# A minibinder against a cyanobacterial H-type lectin domain

The starting design is a 75-residue minibinder that lays two helices and their connecting loop against an H-type lectin domain-containing protein from Cyanophyceae. All structures and binding effects described here are computed predictions, not measurements.

Target sequence: MAQKIIYGTINDDGTKQGGDGFTVELVEAGLYAITFSQAFATPPCVVATLKDWGADNQIVVKNINPDQFQVTIWDLEVKQPAGATAAKLEVSKEKSAFNFIAIGEG

Starting binder sequence: MDEKVLKHFRNFVGEMSQAVQFAKKNGLDEELVFSALEFLFRLFLDDMAKSDEEREMLQAMYQHAARELREEIEQ

The predicted pose of the binder on its target:
Amino acid sequence: MAQKIIYGTINDDGTKQGGDGFTVELVEAGLYAITFSQAFATPPCVVATLKDWGADNQIVVKNINPDQFQVTIWDLEVKQPAGATAAKLEVSKEKSAFNFIAIGEG
Amino acid sequence: MDEKVLKHFRNFVGEMSQAVQFAKKNGLDEELVFSALEFLFRLFLDDMAKSDEEREMLQAMYQHAARELREEIEQ
């Protein structure tokens, strides 16, 4: 059984700041695809953290496959339009830098 | 300490727990996983701590959480 770890640091524009064994694509604002140069044997576990950011964005890892996973980054904003009786939570995708570690079977 | 920093710290601890339990379930080396998570935590700390005091507090909170998690998976 071989354990495999891939880690990296991704700039907000989808370029790689650091790390080996993967490529990155900024698919659209706030959606990144990370493709492993050599796939894991089974879907890995991925942990991600925001980088260079004030605290209002959320980072979500999704679509984890042996060869690729995606990261989405959301800006959360509370709005109450004039005359409204309640505030609304609005969300939009936003570019942001992040770190990740993928861990699994090689 | 900023409530937003605490929120991100709690999210990190939750992800840490999931990663370690994933390693146990799949027969991976948990100590290697803990080492990788500690590296990622230091990156988090460099970005989020606004003072030496906050850095020390977050480090202590992390060490406590990691110790509890090690004890939990050893059961």

Binder helix 2 covers a largely nonpolar strand surface that includes the target's Ile5, Tyr7, Val47, Ile101 and Ile103. Helix 1 runs alongside, from the target's Ala55 and Asp56 to its Pro44 and Cys45, and the loop meets the target's N-terminus. Each round makes one or two swaps in the reference, the best binder so far, and only swaps that improve on it are carried forward.

## The loop and the start of helix 2

Round 1 changes aspartate 29 to leucine and valine 33 to methionine. Asp29 hydrogen-bonds through its backbone to target Gln3, and Val33 rests on target Ile103. Following these swaps, the predicted complex is less stable. No reliable pose emerges, and the effects of the two swaps cannot be separated.

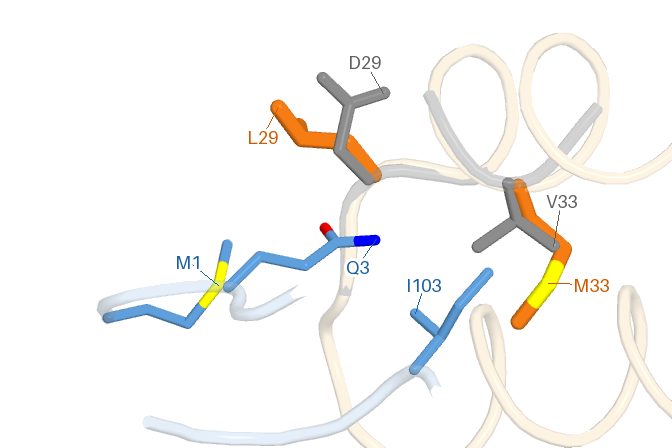
Aspartate 29 to leucine and valine 33 to methionine, with old side chains in gray, new ones in orange, and target Met1, Gln3 and Ile103 in blue. In every panel, a dashed line is a polar contact in that particular model; a bond that most other predictions lack is treated as absent in the text.

Round 2 changes only valine 33 to isoleucine, at the same contact with target Ile103. When this swap enters the reference, predicted binding is weakened. The binder's placement becomes uncertain. Isoleucine adds just one carbon, which suggests there is little spare room here.

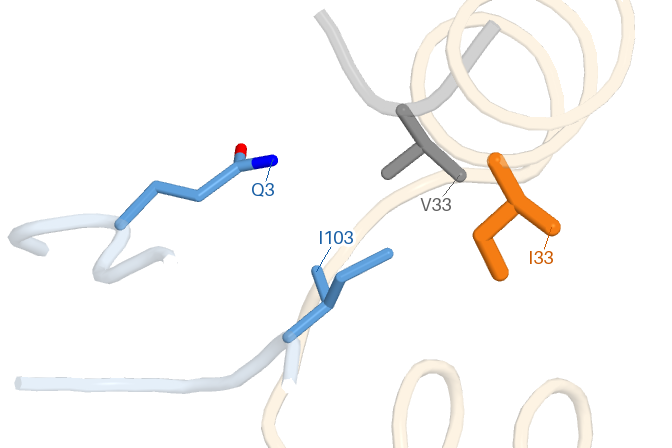
Valine 33 to isoleucine, overlaid on the earlier pose, with target Gln3 and Ile103.

Round 3 changes leucine 28 to lysine, where the leucine lies against target Met1, Gln3 and Gly104. Once this is done, the binder is expected to grip more loosely than the reference. It finds no dependable pose, perhaps because a charged tip is costly in a spot where leucine is sheltered from water.

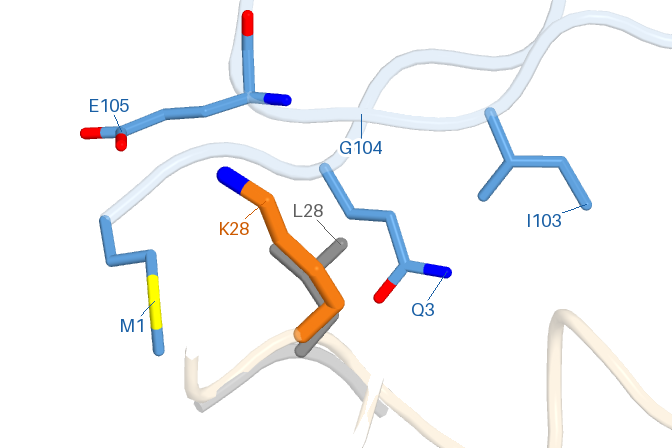
Leucine 28 to lysine, overlaid on the earlier pose, with target Met1, Gln3 and Gly104.

Round 4 changes leucine 32 to arginine, at a position touching target Gln3 and Ile5. Set against the reference, the variant is predicted to bind far tighter, and it becomes the new reference. Arginine keeps both partners. Elsewhere, binder Ala36 moves from target Ile101 to Ile5, binder Leu37 gains target Ile101, and binder Asp47 loses a hydrogen bond to the backbone of target Asp52. These contacts hardly explain so large a gain, though a long stem ending in a water-friendly charge may suit the interface's edge.

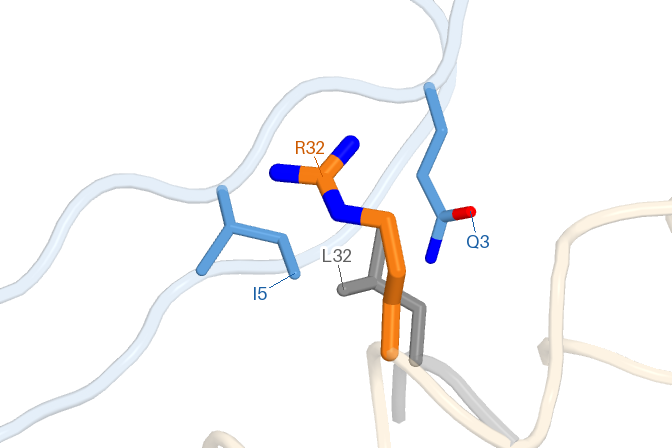
Leucine 32 to arginine, beside target Gln3 and Ile5.

## The central strands and their flanking loops

Round 5 changes phenylalanine 22 to leucine and leucine 40 to glutamine. Phe22 covers target Pro44 and Cys45, while Leu40 sits among target Val47, Thr49, Asn99 and Ile101. Computed affinity afterwards stands far below that of the reference. Leu22 reaches only Cys45, and Gln40 leaves Val47 and Thr49 while hydrogen-bonding to the backbone of target Gly8 and Phe100. The pose shifts, and helix 1 loses contact with target Asp56 and Val47. The new bonds probably cannot repay the lost nonpolar packing.

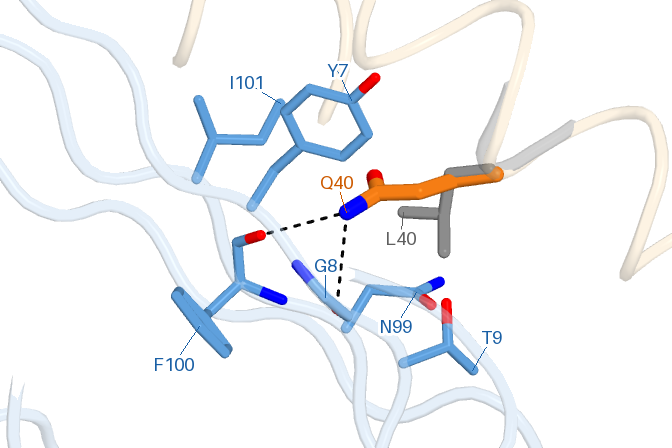
Leucine 40 to glutamine, with the old binder overlaid on the new pose, near target Gly8, Asn99, Phe100 and Ile101.

Round 6 changes leucine 40 to asparagine, in that same cluster, and aspartate 47 to tryptophan, where the aspartate forms a salt bridge with target Lys51. Following the pair, the modelled complex is much less stable. There is no trustworthy pose to inspect. A short polar residue in a nonpolar site could be responsible, as could a bulky ring replacing the salt bridge.

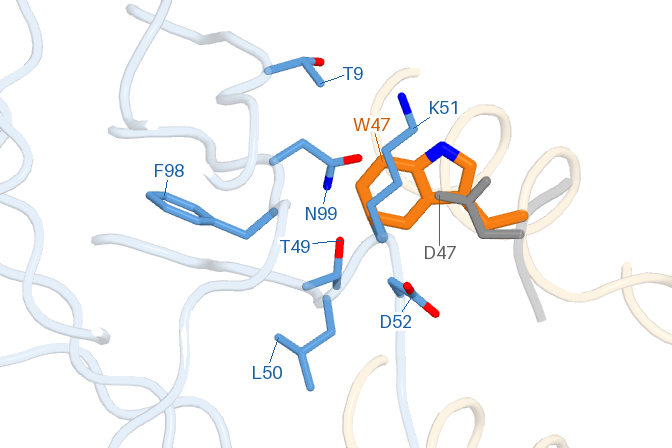
Aspartate 47 to tryptophan, near target Leu50, Lys51 and Asp52.

Round 7 changes glutamate 15 to glutamine and phenylalanine 39 to tryptophan. Glu15 touches target Val47 and hydrogen-bonds to the backbone of target Ala48, and Phe39 leans on target Tyr7. With both swaps introduced, predicted binding is improved, and this becomes the reference. Gln15 keeps the same contacts without a charge, while Trp39 spans target Tyr7 and Ile101. Easier burial of a neutral amide, a broader ring, or both may account for the gain.

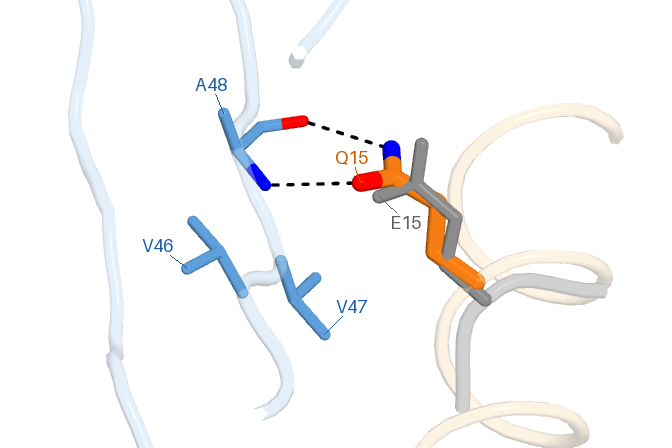
Glutamate 15 to glutamine, beside target Val46, Val47 and Ala48.

Round 8 changes histidine 8 to glutamine, where the histidine now touches target Leu50. Once the swap is made, the binder is expected to grip about as tightly as the reference, so histidine stays. Gln8 hydrogen-bonds to the backbone of target Ala55 and Asn57, apparently an even trade for the ring's contact.

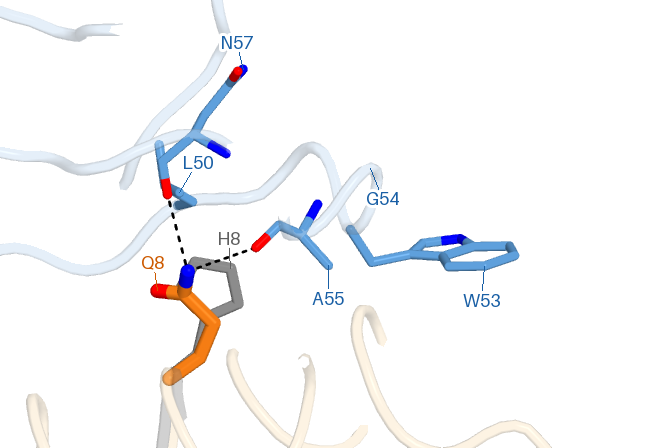
Histidine 8 to glutamine, near target Leu50, Ala55 and Asn57.

Round 9 changes valine 33 to proline and leucine 37 to methionine. Val33 meets target Ile103, and Leu37 lies across target Val47 and Ile101. Compared with the reference, the variant is predicted to bind far more weakly. Its position on the target is unresolved. Proline lacks a backbone hydrogen-bond donor and may distort helix 2, although methionine could also contribute.

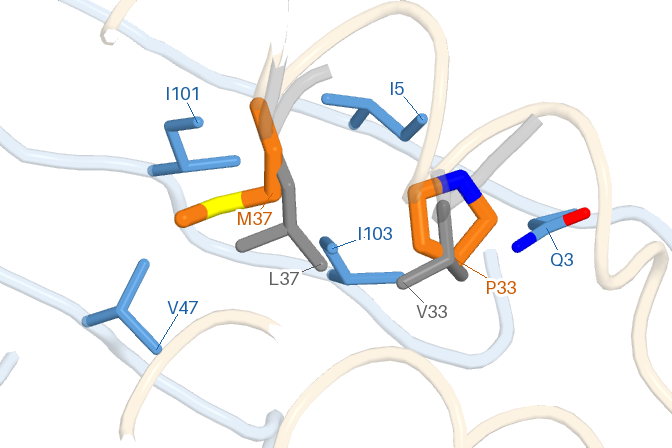
Valine 33 to proline and leucine 37 to methionine, with target Val47, Ile101 and Ile103.

Round 10 changes lysine 4 to leucine and leucine 37 to phenylalanine. Lys4 touches target Ala55, and Leu37 still bridges target Val47 and Ile101. Predicted affinity then falls below the reference's. Leu4 turns to target Trp53, and Phe37 keeps only Val47. Binder Ala36 and Leu40 also lose target Ile5 and Val47, respectively, so the larger ring may be propping its neighbours off the surface.

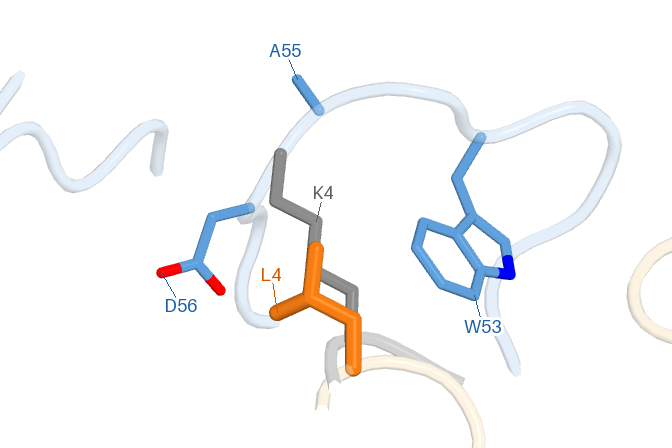
Lysine 4 to leucine, near target Trp53, Ala55 and Asp56.

## The patch around target Pro44 and Cys45

Round 11 changes phenylalanine 22 to tyrosine, adding a hydroxyl to the ring on target Pro44 and Cys45. Following this swap, the computed complex is less stable. Tyr22 hydrogen-bonds to the backbone of target Pro43 and keeps Cys45 but not Pro44. Stripping water from the hydroxyl may cost more than the bond returns.

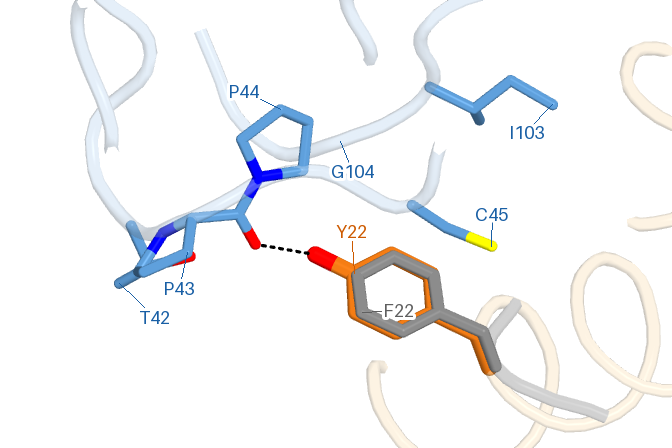
Phenylalanine 22 to tyrosine, beside target Pro43, Pro44 and Cys45.

Round 12 repeats phenylalanine 22 to tyrosine and adds glutamine 18 to glutamate, at a position that only grazes target Cys45. When both enter the reference, modelled binding is weakened. Glu18 remains marginal, while Tyr22 makes the same hydrogen bond and this time retains target Pro44. Losing that proline contact therefore cannot explain both results, whereas a penalty for the hydroxyl could.

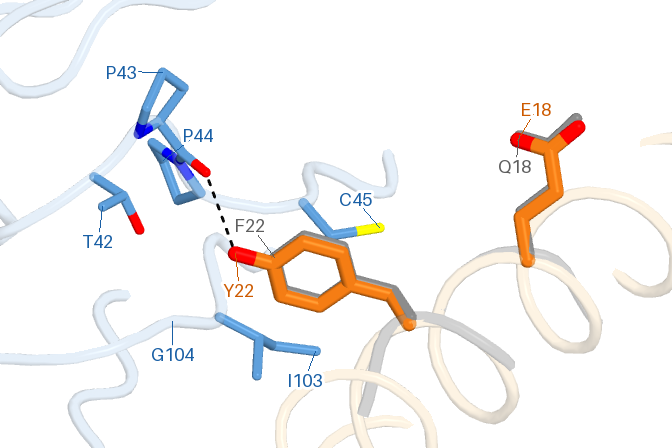
Glutamine 18 to glutamate and phenylalanine 22 to tyrosine, with target Pro43, Pro44 and Cys45.

## The middle of helix 2

Round 13 changes phenylalanine 41 to glycine, removing a side chain with no lasting target contact. Once it is gone, the binder is expected to hold more loosely than the reference. Gly41 makes no steady contact either, and binder Leu37 loses target Ile101. The ring probably supports the binder's own fold, and glycine tends to loosen helices.

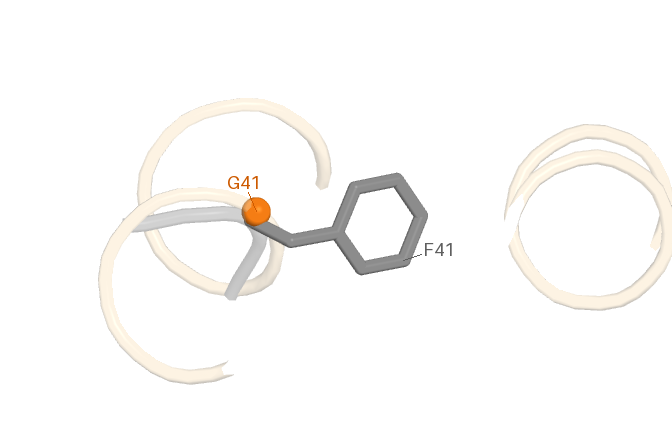
Phenylalanine 41 to glycine, with no target residue close enough to draw.

Round 14 changes alanine 36 to glycine, where the alanine nestles against target Ile5 and Ile101. Next to the reference, the variant is the weaker predicted binder. Gly36 merely brushes Ile101, which binder Leu37 and Trp39 both lose, and binder Arg32 loses a hydrogen bond to the backbone of target Gln3. The methyl group likely both fills space and steadies the helix.

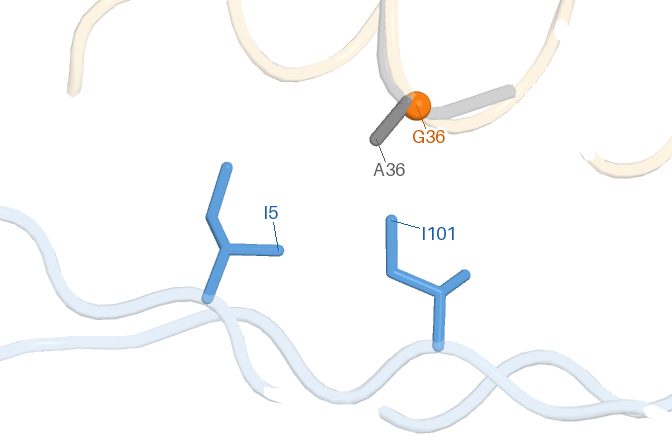
Alanine 36 to glycine, beside target Ile5 and Ile101.

Round 15 changes aspartate 29 to isoleucine and leucine 37 to tyrosine. Asp29 has its backbone bond to target Gln3, and Leu37 covers target Val47 and Ile101. Modelled affinity after these swaps stands far below the reference's. No convincing pose is found. A large polar ring may fit this nonpolar site poorly, but the loop swap could matter too.

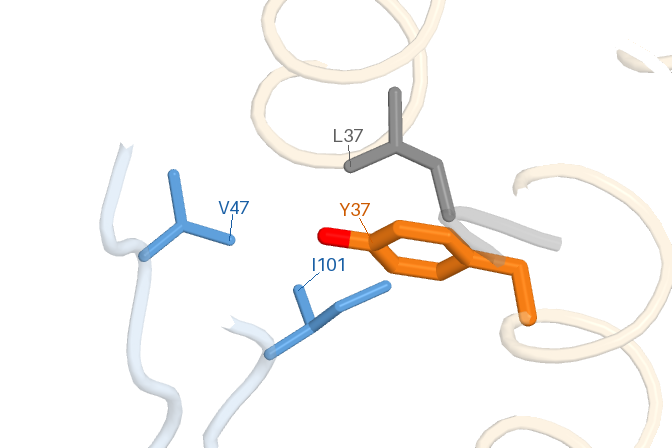
Leucine 37 to tyrosine, beside target Val47 and Ile101.

## The rim of the interface

Round 16 changes aspartate 47 to arginine. The aspartate touches target Lys51 and lies near the like charge of target Asp52. Following the swap, the predicted complex is less stable. Yet Arg47 touches both, forming a salt bridge with Asp52 and a hydrogen bond to the Lys51 backbone, so the contacts do not explain the loss.

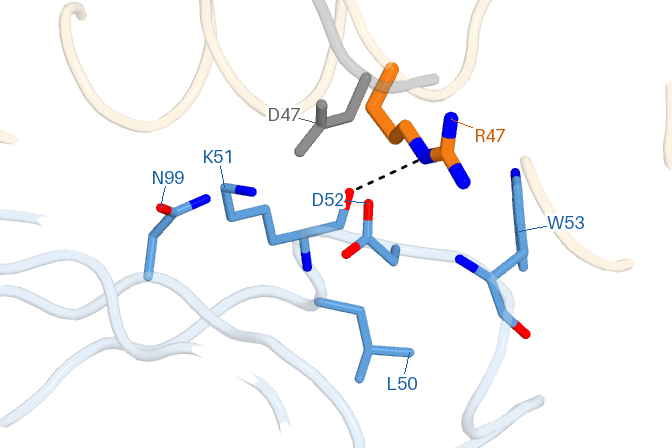
Aspartate 47 to arginine, near target Lys51 and Asp52.

Round 17 changes arginine 32 to tyrosine and valine 33 to isoleucine. Arg32 lies along target Gln3 and Ile5, bonding to the Gln3 backbone, and Val33 sits on target Ile103. When the pair is introduced, predicted binding is greatly weakened. The pose is uncertain. Isoleucine was unfavorable alone in round 2, and giving up the arginine plausibly adds to the cost.

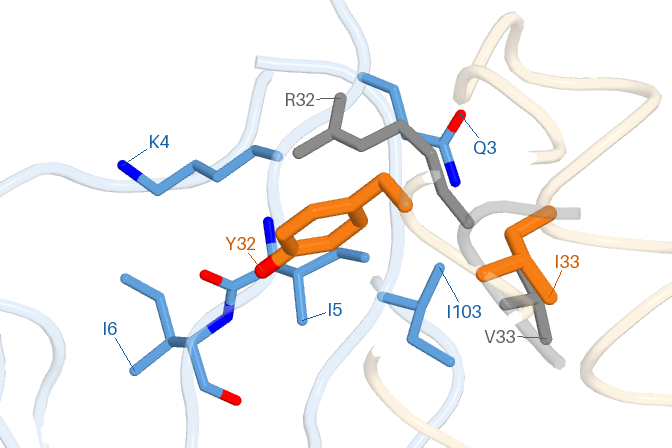
Arginine 32 to tyrosine and valine 33 to isoleucine, overlaid on the earlier pose, with target Gln3, Ile5 and Ile103.

Round 18 changes asparagine 26 to arginine and aspartate 47 to asparagine. Asn26 scarcely reaches target Met1, and Asp47 sits against target Lys51, near target Asp52. Once both swaps are made, the binder is expected to grip more tightly than the reference, and both are kept. Arg26 forms a salt bridge with target Glu105 and a hydrogen bond to target Thr42. Asn47 touches Lys51 and Asp52 and bonds to the backbone of target Leu50 and Trp53. Binder Phe22 and Phe44 gain target Gly104 and Thr49, respectively, while binder Arg32 loses its hydrogen bond and Ala36 leaves target Ile5. The new polar contacts and relief of charge repulsion may both help, but neither swap is tested alone.

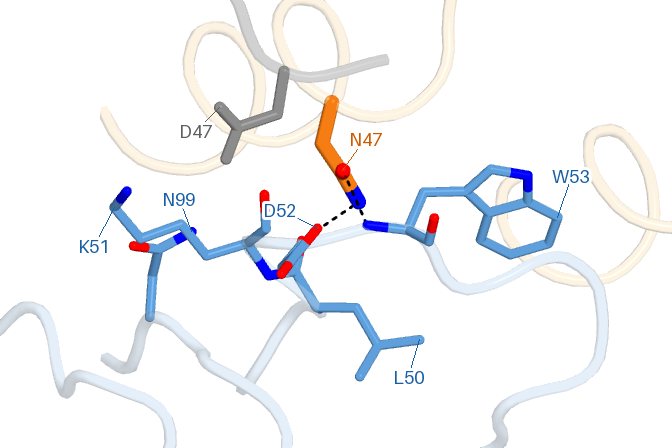
Aspartate 47 to asparagine, with target Leu50, Lys51, Asp52 and Trp53.

## The whole interface

The best design comes from round 18 and is predicted to bind far better than the start. It carries Arg32, Gln15, Trp39, Arg26 and Asn47.

Final binder sequence: MDEKVLKHFRNFVGQMSQAVQFAKKRGLDEERVFSALEWLFRLFLDNMAKSDEEREMLQAMYQHAARELREEIEQ

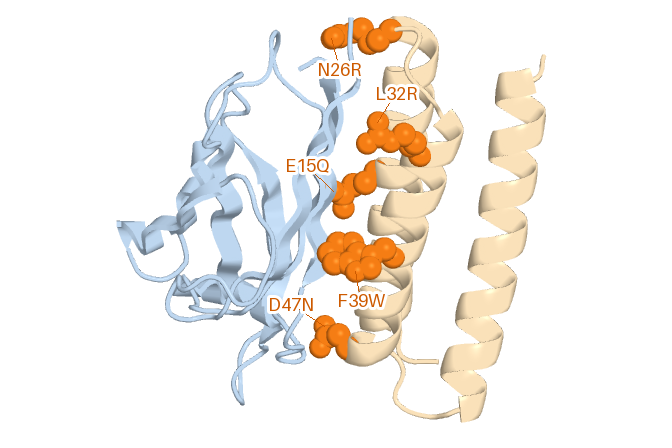
The final complex, with the target in pale blue, the binder in pale orange, and side chains that differ from the start as orange spheres.

The predictions favor a closely fitted nonpolar face on helix 2, with binder Val33, Ala36, Leu37 and Leu40 over target Val47, Ile101 and Ile103. Around it they favor phenylalanine at binder position 22, leucine at 28 and a supporting Phe41. The rim suits polar side chains, most clearly arginine at 32. Glutamine at 15 with tryptophan at 39, and arginine at 26 with asparagine at 47, are supported only as pairs.

The predictions disfavor glycine at 36 or 41, tyrosine at 22, lysine at 28 and extra bulk at 33. Paired swaps also argue against aromatic rings at 37 and polar amides at 40. An added hydrogen bond or salt bridge does not by itself promise better predicted binding, so the safer course is to preserve the nonpolar fit and adjust the residues around it.